The target is a LUD domain-containing protein from Bacteroidota.

Target sequence: MMSKAHILKAIQAAKPVPCPLPVVPVFEAETPPTREIFGSVAAQSGSRVVRAEDFVGLATAVRTIYPKDISIATPLRAIQSDIDLQQASPADLNGVDVAVIPAQLGVAENGAVWVTEADCVHRVLPFIAQHLVLVLPEDRIVRNMHEAYAQIKIDDTGFGVFIAGPSKTADIEQSLVIGAQGARSLTIILI

Starting minibinder sequence: SLTEKQKEKIALFLIKKIKRLKELAAKTSDIGERVFYINEGLDYMELVAEFLPDNELEKLVKEYLREVDKWVKEHPESKQYNLQ

Predicted starting complex, target first:
């Protein structure tokens, strides 16, 4: 039986060489129905959806929802983090109340949000936090999962996960459905 | 902190995703998509290590790597991407 360190080494050695990217598709993220559909679908799935005009508004919204006596872990400079994620070990993340994580892509048809390991600093963060807040640029919303997978290939962002609200019944291949895996709530802040 | 039951539920979820990514890799004719799905599966394996005992992780990894080796033998074009 191999040690965990040896097993992890074998996994790393098996990883493929990066593949050339396809031609970048044209986003229609500025089409009003896509952004409005996303907000509606995410809300119907049980997510809280909030708009913020800028990073000052973002920080205000987060602290309105989660007062100062609630611990927040975030890589975002606009929000004071109670945990130094850059210096923390995975064990230091036990007991995180709220994680505020920048997100890369939203999917209108199912309200899912794509979050990468780089966004989290620790890939376990979205799985261990009690509450998730995802900060999603409004111009990064695609229509469906097909477009999302195509964009993920182009962006070449490494490991990621789709996160969706607890009432979502769609078959999302790489999804973390909040409520089923540990976290109790999802807030999406459109910026 | 997570209980052992919570860790088990997360591990089962991640294992299901690994299996689905393997299925997608096997079905696609696009080598770029196959490379993406294989890499995602391996990344999920690194993550599941946080929630799975070493003996179960070793079994999962060995089964996965055997499948990857089979795909490489069936798809010679994959050698340019250093697939096993």
């Amino acid at each position: 039986m191999m040690s965990k360190a040896h097993i992890l080494k074998a996994i790393q050695a098996a990883k493929p060489v990066p593949c050339p990217l396809p031609v970048v598709p044209v986003f229609e993220a500025e089409t009003p129905p896509t952004r409005e559909i996303f907000g509606s679908v995410a809300a119907q799935s049980g997510s809280r959806v909030v708009r913020a005009e800028d990073f000052v508004g973002l920080a205000t919204a987060v602290r309105t929802i989660y007062p100062k006596d609630i611990s927040i872990a975030t890589p975002l400079r606009a929000i004071q983090s109670d945990i130094d994620l850059q210096q923390a070990s995975p064990a230091d993340l036990n007991g995180v109340d709220v994680a505020v994580i920048p997100a890369q892509l939203g999917v209108a048809e199912n309200g899912a949000v794509w979050v990468t390991e780089a966004d989290c600093v620790h890939r376990v963060l979205p799985f261990i936090a009690q509450h998730l807040v995802l900060v999603l640029p409004e111009d990064r919303i695609v229509r469906n999962m097909h477009e999302a997978y195509a964009q993920i290939k182009i962006d070449d962002t490494g490991f990621g996960v789709f996160i969706a609200g607890p009432s979502k019944t769609a078959d999302i291949e790489q999804s973390l459905v909040i409520g089923a895996q540990g976290a109790r709530s999802l807030t999406i802040i459109l910026i | 902190s997570l209980t052992e039951k919570q860790k088990e539920k997360i591990a089962l979820f991640l294992i299901k995703k690994i299996k689905r990514l393997k299925e997608l890799a096997a079905k696609t004719s696009d080598i770029g998509e196959r490379v993406f799905y294989i890499n995602e599966g391996l990344d999920y394996m690194e993550l599941v290590a946080e929630f799975l005992p070493d003996n179960e992780l070793e079994k999962l990894v060995k089964e996965y790597l055997r499948e990857v080796d089979k795909w490489v033998k069936e798809h010679p074009e994959s050698k340019q991407y250093n697939l096993q």

All structures, and all judgments of whether a mutation helps, harms or preserves binding, are computed rather than measured.

If the starting binder takes Ile10Gln, Arg20Leu and Leu42Ala, its predicted binding stays about the same. The first two mutations lie in helix 1, and the third shortens a hydrophobic side chain in helix 2. Neither sequence can be placed reliably on the target, so no contacts explain the result. The starting design remains the current lead.

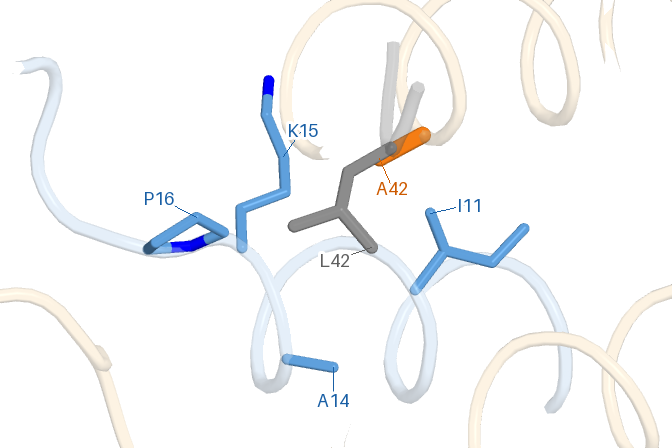
Leu42Ala near target Ile11, Ala14, Lys15 and Pro16, with the old side chain gray, the new one orange and target residues blue. Dashes in these pictures mark polar contacts in a single prediction; the text goes by what most predictions agree on, which may be fewer bonds.

With Leu2His in the opening loop, Leu21Met in helix 1 and Glu40Asp in helix 2, the complex is expected to fare much as before. The helical mutations are chemically conservative, the binder's placement is still uncertain, and nothing is carried forward.

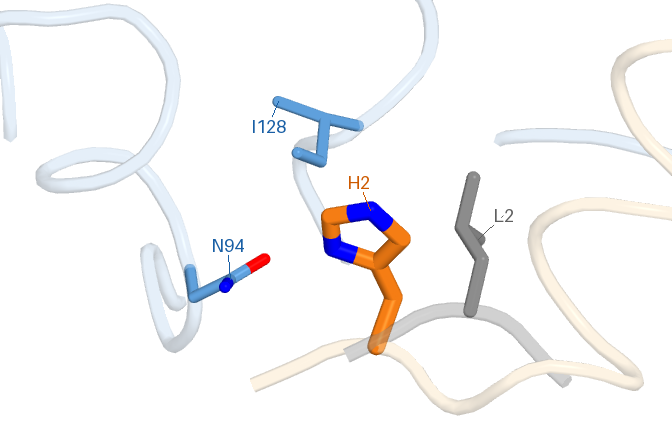
Leu2His with target Asn94 and Ile128.

The predicted effect of Asn39His and Asn82Gly on binding is neutral. An imidazole ring in helix 2 and a more flexible tail produce no defined interface, so the current lead stands.

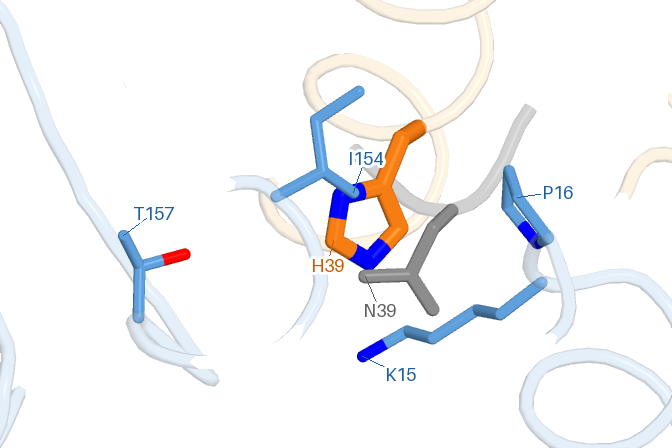
Asn39His with target Lys15, Pro16, Ile154 and Thr157.

If Phe13Tyr and Lys17Glu are made in helix 1, modelled binding is essentially unchanged. One adds a hydroxyl and the other reverses a charge, but without a dependable binding mode this says little about either position. Both are set aside.

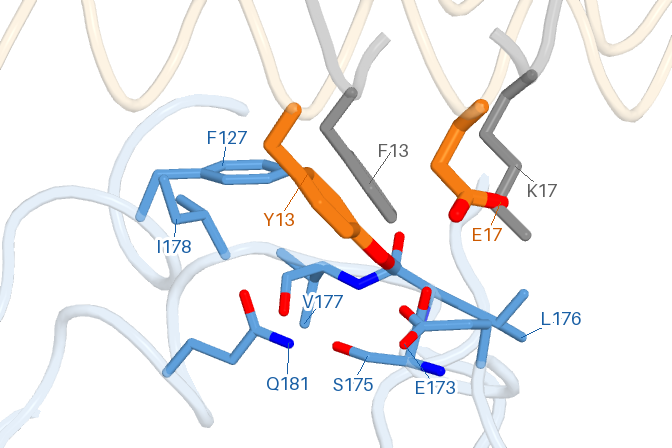
Phe13Tyr and Lys17Glu with target Phe127, Glu173, Ser175, Leu176 and Gln181.

With Val61Thr in helix 3 and Leu83Arg and Gln84Asn in the tail, the complex holds roughly the same computed strength. Making two hydrophobic positions polar leaves the interface unresolved, and the design is not kept.

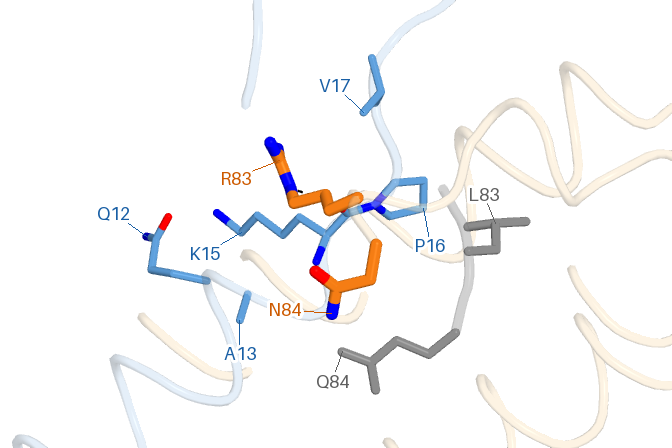
Leu83Arg and Gln84Asn near target Gln12, Lys15, Pro16 and Val17, with the old binder laid onto the new pose.

The predicted effect of Lys17Arg and Leu21Arg on binding is detrimental. The first preserves a positive charge in helix 1, while the second puts one in place of a leucine and might disturb the binder's own packing. No reliable contacts are available to check that inference.

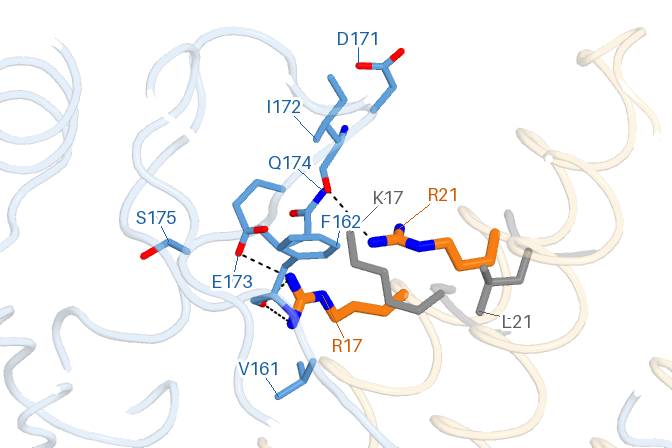
Lys17Arg and Leu21Arg with target Val161, Phe162 and Asp171 through Ser175.

If Phe36Asp in helix 2 and Leu83Arg in the tail are made, binding is expected to be compromised. Leu83Arg also appears in a neutral design, which casts some suspicion on trading the aromatic ring for a short acid. Neither mutation is tested alone, however, and the binding mode is undetermined.

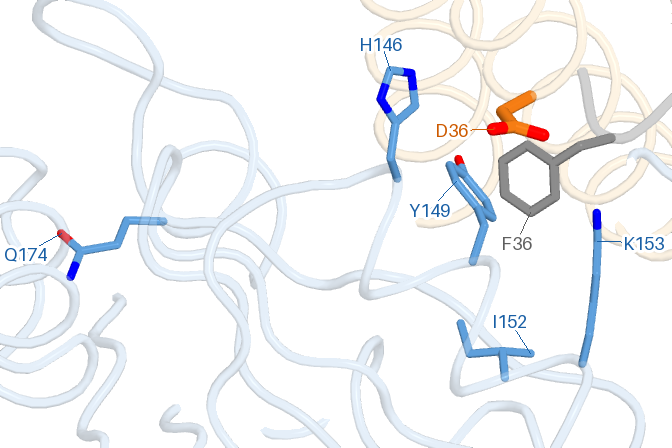
Phe36Asp with target His146, Tyr149, Ile152 and Lys153.

Owing to Glu33Ala, Leu42Trp and Tyr44Lys, the modelled complex weakens. Helix 2 loses an acid, gains a bulky indole and exchanges an aromatic ring for a positive charge. With no trustworthy interface the cause is open, and the starting design is still the current lead.

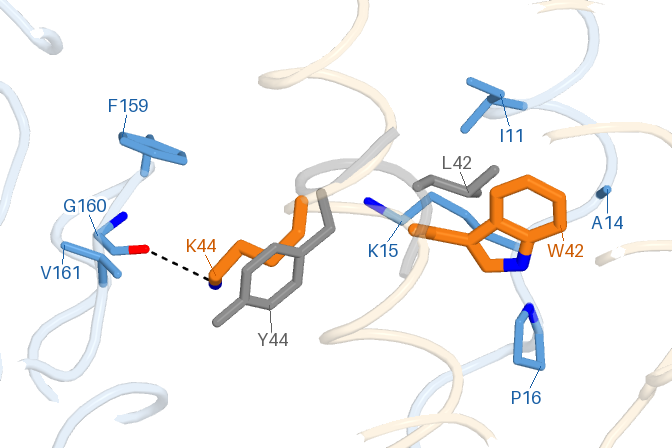
Leu42Trp and Tyr44Lys with target Ile11, Ala14, Lys15, Phe159 and Gly160.

The computed effect of Asn39Phe, Leu47Ile and Asp54Ser on binding is neutral. A new ring and a rebranched side chain in helix 2, plus one less charge in the following loop, do not settle the binder onto a site. None is retained.

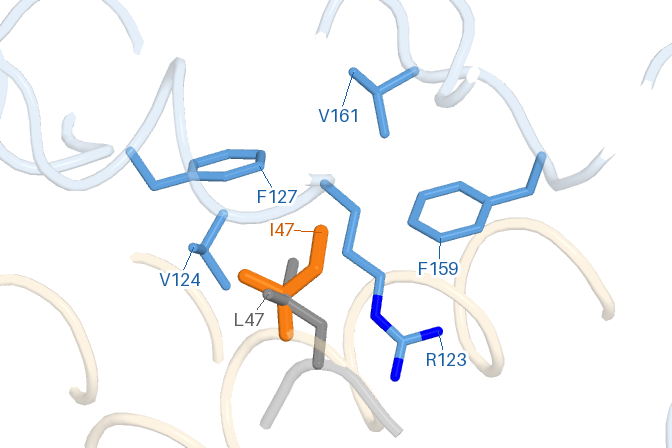
Leu47Ile with target Arg123, Val124, Phe127 and Phe159.

If Glu40Trp, Leu47Phe and Leu52Arg are made, predicted binding improves, and the binder now takes a well-defined position. On helix 2, Trp40 rests against target Trp114, Tyr149 and Phe162, while binder Phe47 fits among target Arg123, Val124, Phe127 and Phe159. Both patches contain aromatic side chains, so the new rings plausibly anchor the helix by burying nonpolar surface. Binder Arg52, in the next loop, makes no consistent target contact. The individual contributions are not separated, and all three mutations enter the current lead.

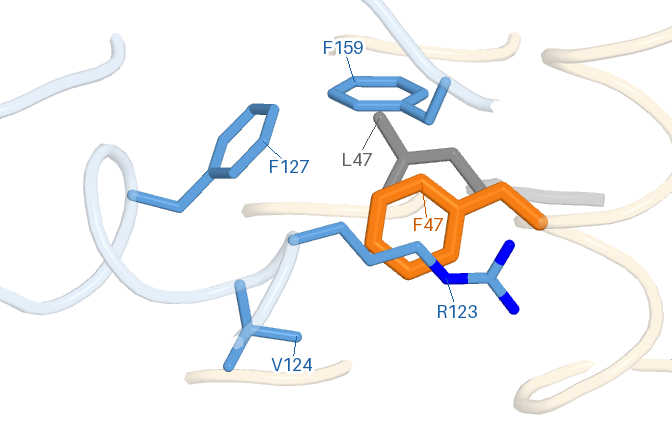
Leu47Phe with target Arg123, Val124, Phe127 and Phe159.

Owing to Phe36Arg, Trp40Glu and Asp43Asn, all in helix 2, the complex is predicted to strengthen greatly. Binder Phe36 lies against target Tyr149, Ile152 and Ile154. The arginine replacing it touches target Leu21, Tyr149 and Ala150 and hydrogen-bonds to the backbone of Tyr149, Ala150 and Ile152, a good use of a long side chain rich in donors. Binder Glu40, the original residue restored, gives up target Phe162 but still meets Trp114 and Tyr149, adding a hydrogen bond to the tyrosine.

At binder position 43, aspartate's salt bridge to target Lys15 gives way to hydrogen bonds with Lys15 and the Gly158 backbone, as an amide can both accept and donate. Elsewhere, binder Glu33 gains packing and a hydrogen bond with target His146, while binder Ile38 and Glu46 lose touch with target Pro16 and Ile11, respectively. The richer hydrogen bonding probably explains the joint gain, and this design becomes the current lead.

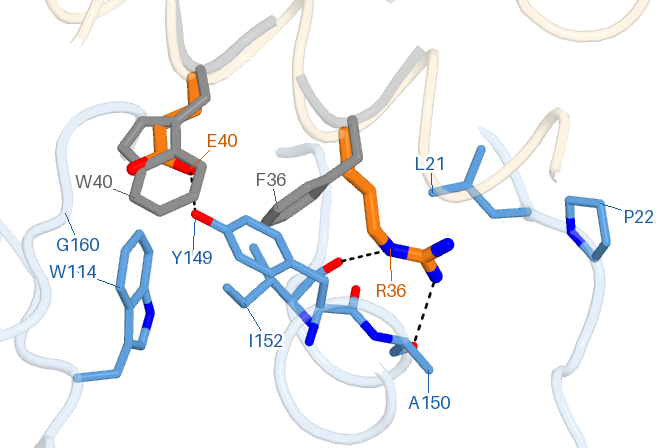
Phe36Arg and Trp40Glu with target Leu21, Trp114, Tyr149, Ala150 and Ile152.

The predicted effect of Ser1His and Asn82Gly, at opposite ends of the binder, is favorable. Binder Ser1 hydrogen-bonds through its backbone to target Asn94, whereas histidine leans on target Ala91. At binder position 82, packing against target Val17 becomes a hydrogen bond between the two backbones, and binder Gln84 now touches that valine. Binder Lys9, Asn39 and Asn55 lose contact with target Gln181, Ile154 and Met1, respectively. Glycine's flexibility may let the tail lie closer, though its earlier appearance in a neutral design suggests that any benefit depends on context. Both mutations join the current lead.

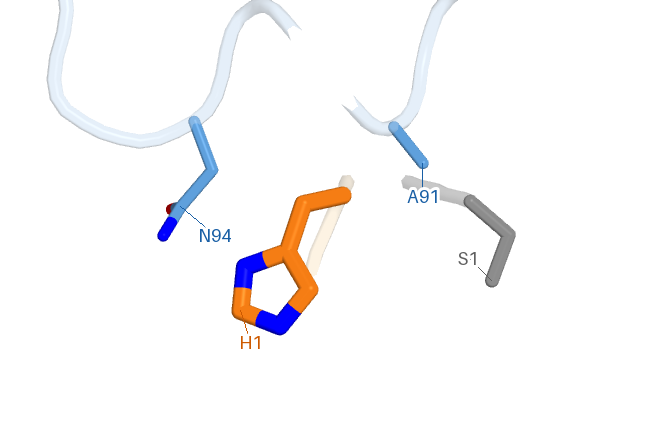
Ser1His with target Ala91 and Asn94.

If Gln6Phe, Asn39His and Arg52Leu are made, binding is expected to suffer. In helix 1, Phe6 meets target Phe127 and Ile128, where glutamine only grazes Ile128. Binder His39 adds target Lys15 and Ile154 to the existing Pro16 contact, and binder Leu52 gains a backbone hydrogen bond to target Lys4. Despite these and other gains, binder Arg36 loses its bond to the target Ile152 backbone, and binder Glu40 and Lys17 lose packing against target Tyr149 and Ser175, respectively. Those losses may outweigh the additions, and the design is dropped.

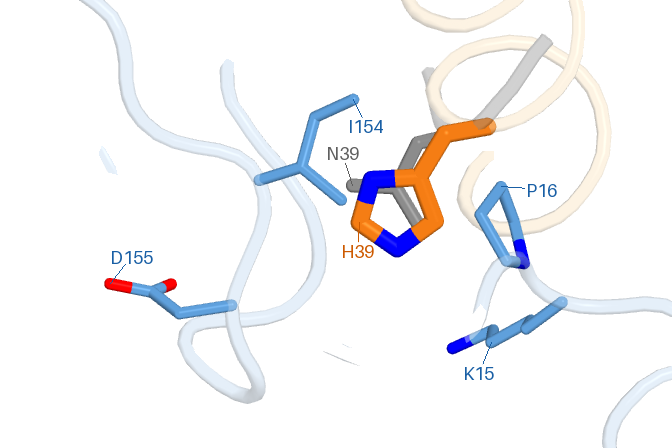
Asn39His with target Lys15, Pro16, Ile154 and Asp155.

Owing to Glu40Tyr, Phe47Gln and Gly82Val, the modelled complex weakens sharply and no longer has a reliable arrangement. Each mutation alters an interface residue. Tyrosine replaces the acid bonded to target Tyr149, glutamine removes the ring beside target Val124, Phe127 and Phe159, and valine restricts the backbone that pairs with target Val17. Any could contribute, although bulk alone at binder position 40 is a doubtful explanation, since tryptophan fits there in an earlier lead.

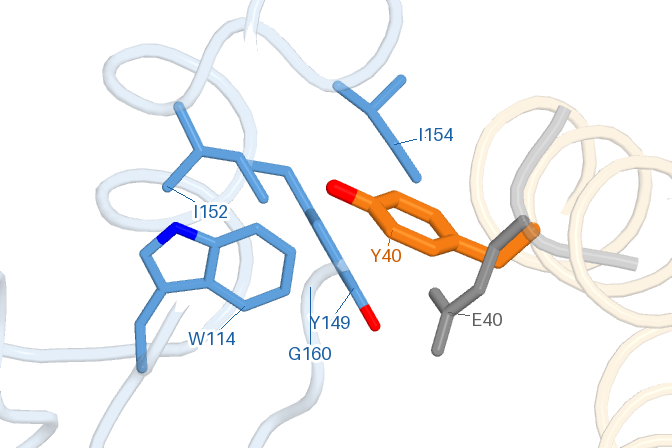
Glu40Tyr with target Trp114, Tyr149, Ile152 and Ile154.

The predicted effect of Phe13Asp, Leu21Arg and Glu46Lys is severely detrimental, again leaving the binder's placement uncertain. In the current lead, Phe13 of helix 1 nestles among target Phe127, Val161, Ser175, Leu176 and Gln181, a partly hydrophobic site that probably suits aspartate poorly. Binder Glu46 touches target Leu8 and forms a salt bridge with target Lys15, which a lysine would tend to repel. Binder Leu21 only brushes target Tyr149, but Leu21Arg is now part of two unfavorable designs. The blame cannot be divided.

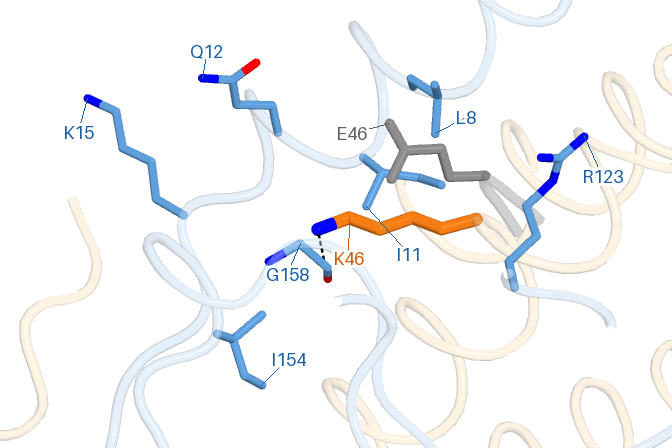
Glu46Lys with target Leu8, Ile11, Lys15 and Arg123.

If Glu50Gln in helix 2 and Tyr81Leu in helix 4 are made, computed binding is heavily compromised. Binder position 50 loses its salt bridge with target Arg123 and instead bonds through its backbone to target Lys4. Binder position 81 makes only glancing contacts either way. The whole binder shifts: its Gln6 and Ile10 gain packing, but its Phe13 parts from target Val161, Ser175 and Leu176. The salt bridge may therefore help hold the orientation, and the current lead is kept.

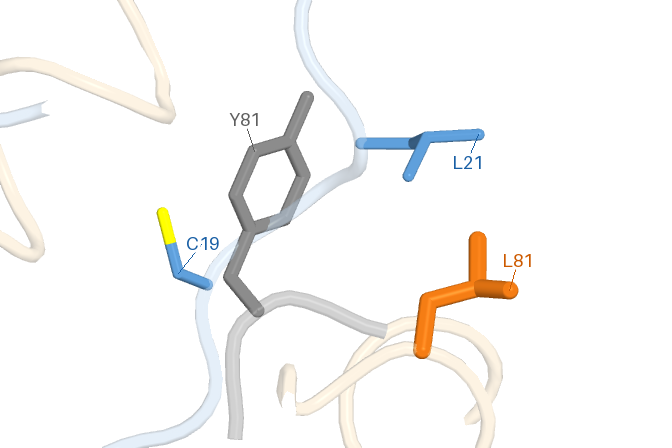
Tyr81Leu near target Cys19 and Leu21, with the old binder laid onto the new pose.

Owing to Asn39His and Glu50Arg, the complex is predicted to weaken greatly. Binder His39 keeps target Pro16 and adds Ile154. Binder Arg50 touches target Leu8 and makes a backbone hydrogen bond to target Lys4, but it also puts a positive charge beside target Arg123, the former salt-bridge partner. Binder Lys17 loses packing against target Gln174 and Ser175, as does binder Glu40 against target Trp114, and new contacts with target Met2 and Ile128 apparently do not compensate. Loss of the salt bridge fits both designs that alter position 50, though neither isolates it.

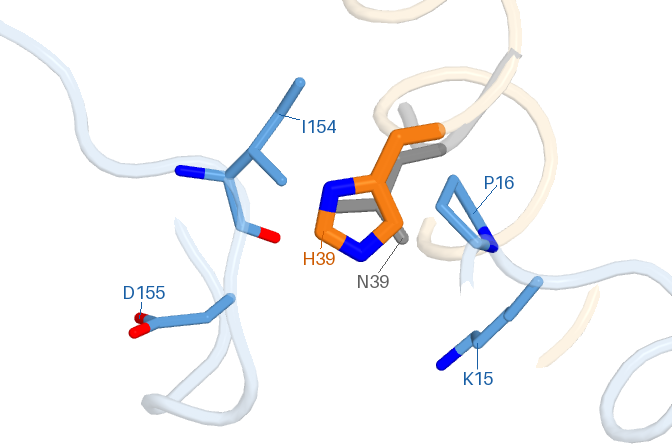
Asn39His alongside target Lys15, Pro16, Ile154 and Asp155.

The best design overall carries Ser1His, Phe36Arg, Asp43Asn, Leu47Phe, Leu52Arg and Asn82Gly, with position 40 back at glutamate. It has a confidently modelled interface and is predicted to bind far better than the start.

Final sequence: HLTEKQKEKIALFLIKKIKRLKELAAKTSDIGERVRYINEGLNYMEFVAEFRPDNELEKLVKEYLREVDKWVKEHPESKQYGLQ

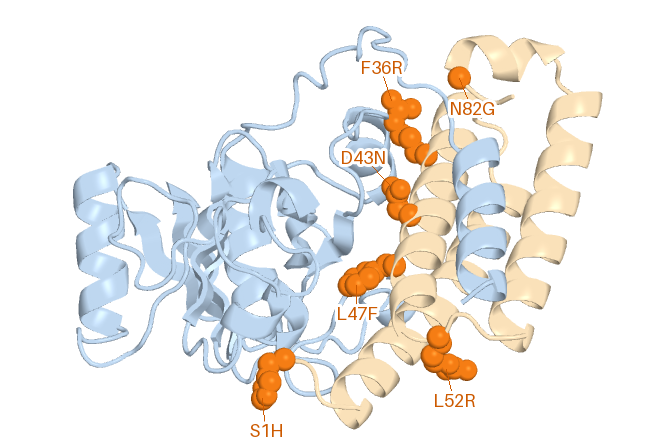
The whole final complex, with the target pale blue, the binder pale orange and side chains that differ from the start as orange spheres.

The predictions favor a binder whose helix 2 combines an aromatic anchor with well-matched polar groups. They favor phenylalanine at 47 for the patch around target Val124, Phe127 and Phe159, arginine at 36 for the backbone of target Tyr149 and Ile152, and asparagine at 43 for target Lys15 and Gly158. Glutamates at binder positions 33, 40, 46 and 50 pair with target His146, Tyr149, Lys15 and Arg123, respectively, and binder Tyr44 bonds to the target Gly160 backbone.

Around this core, binder Ile10 and Phe13 supply nonpolar surface for target Phe127, while binder Lys17 and Arg20 bring positive groups to the region around target Glu173. Hydrophobic binder residues 42, 45, 57, 61 and 65 cover the target helix from Ile7 to Ala14, and binder Gly82 pairs backbones with target Val17.

The predictions disfavor designs that remove the acid at binder position 50, place positive charges facing target Lys15 or Arg123, make binder positions 13 or 47 polar, put arginine at 21, or add peripheral packing at the expense of central contacts. Because every design changes several residues, these preferences are inferred from combinations of mutations.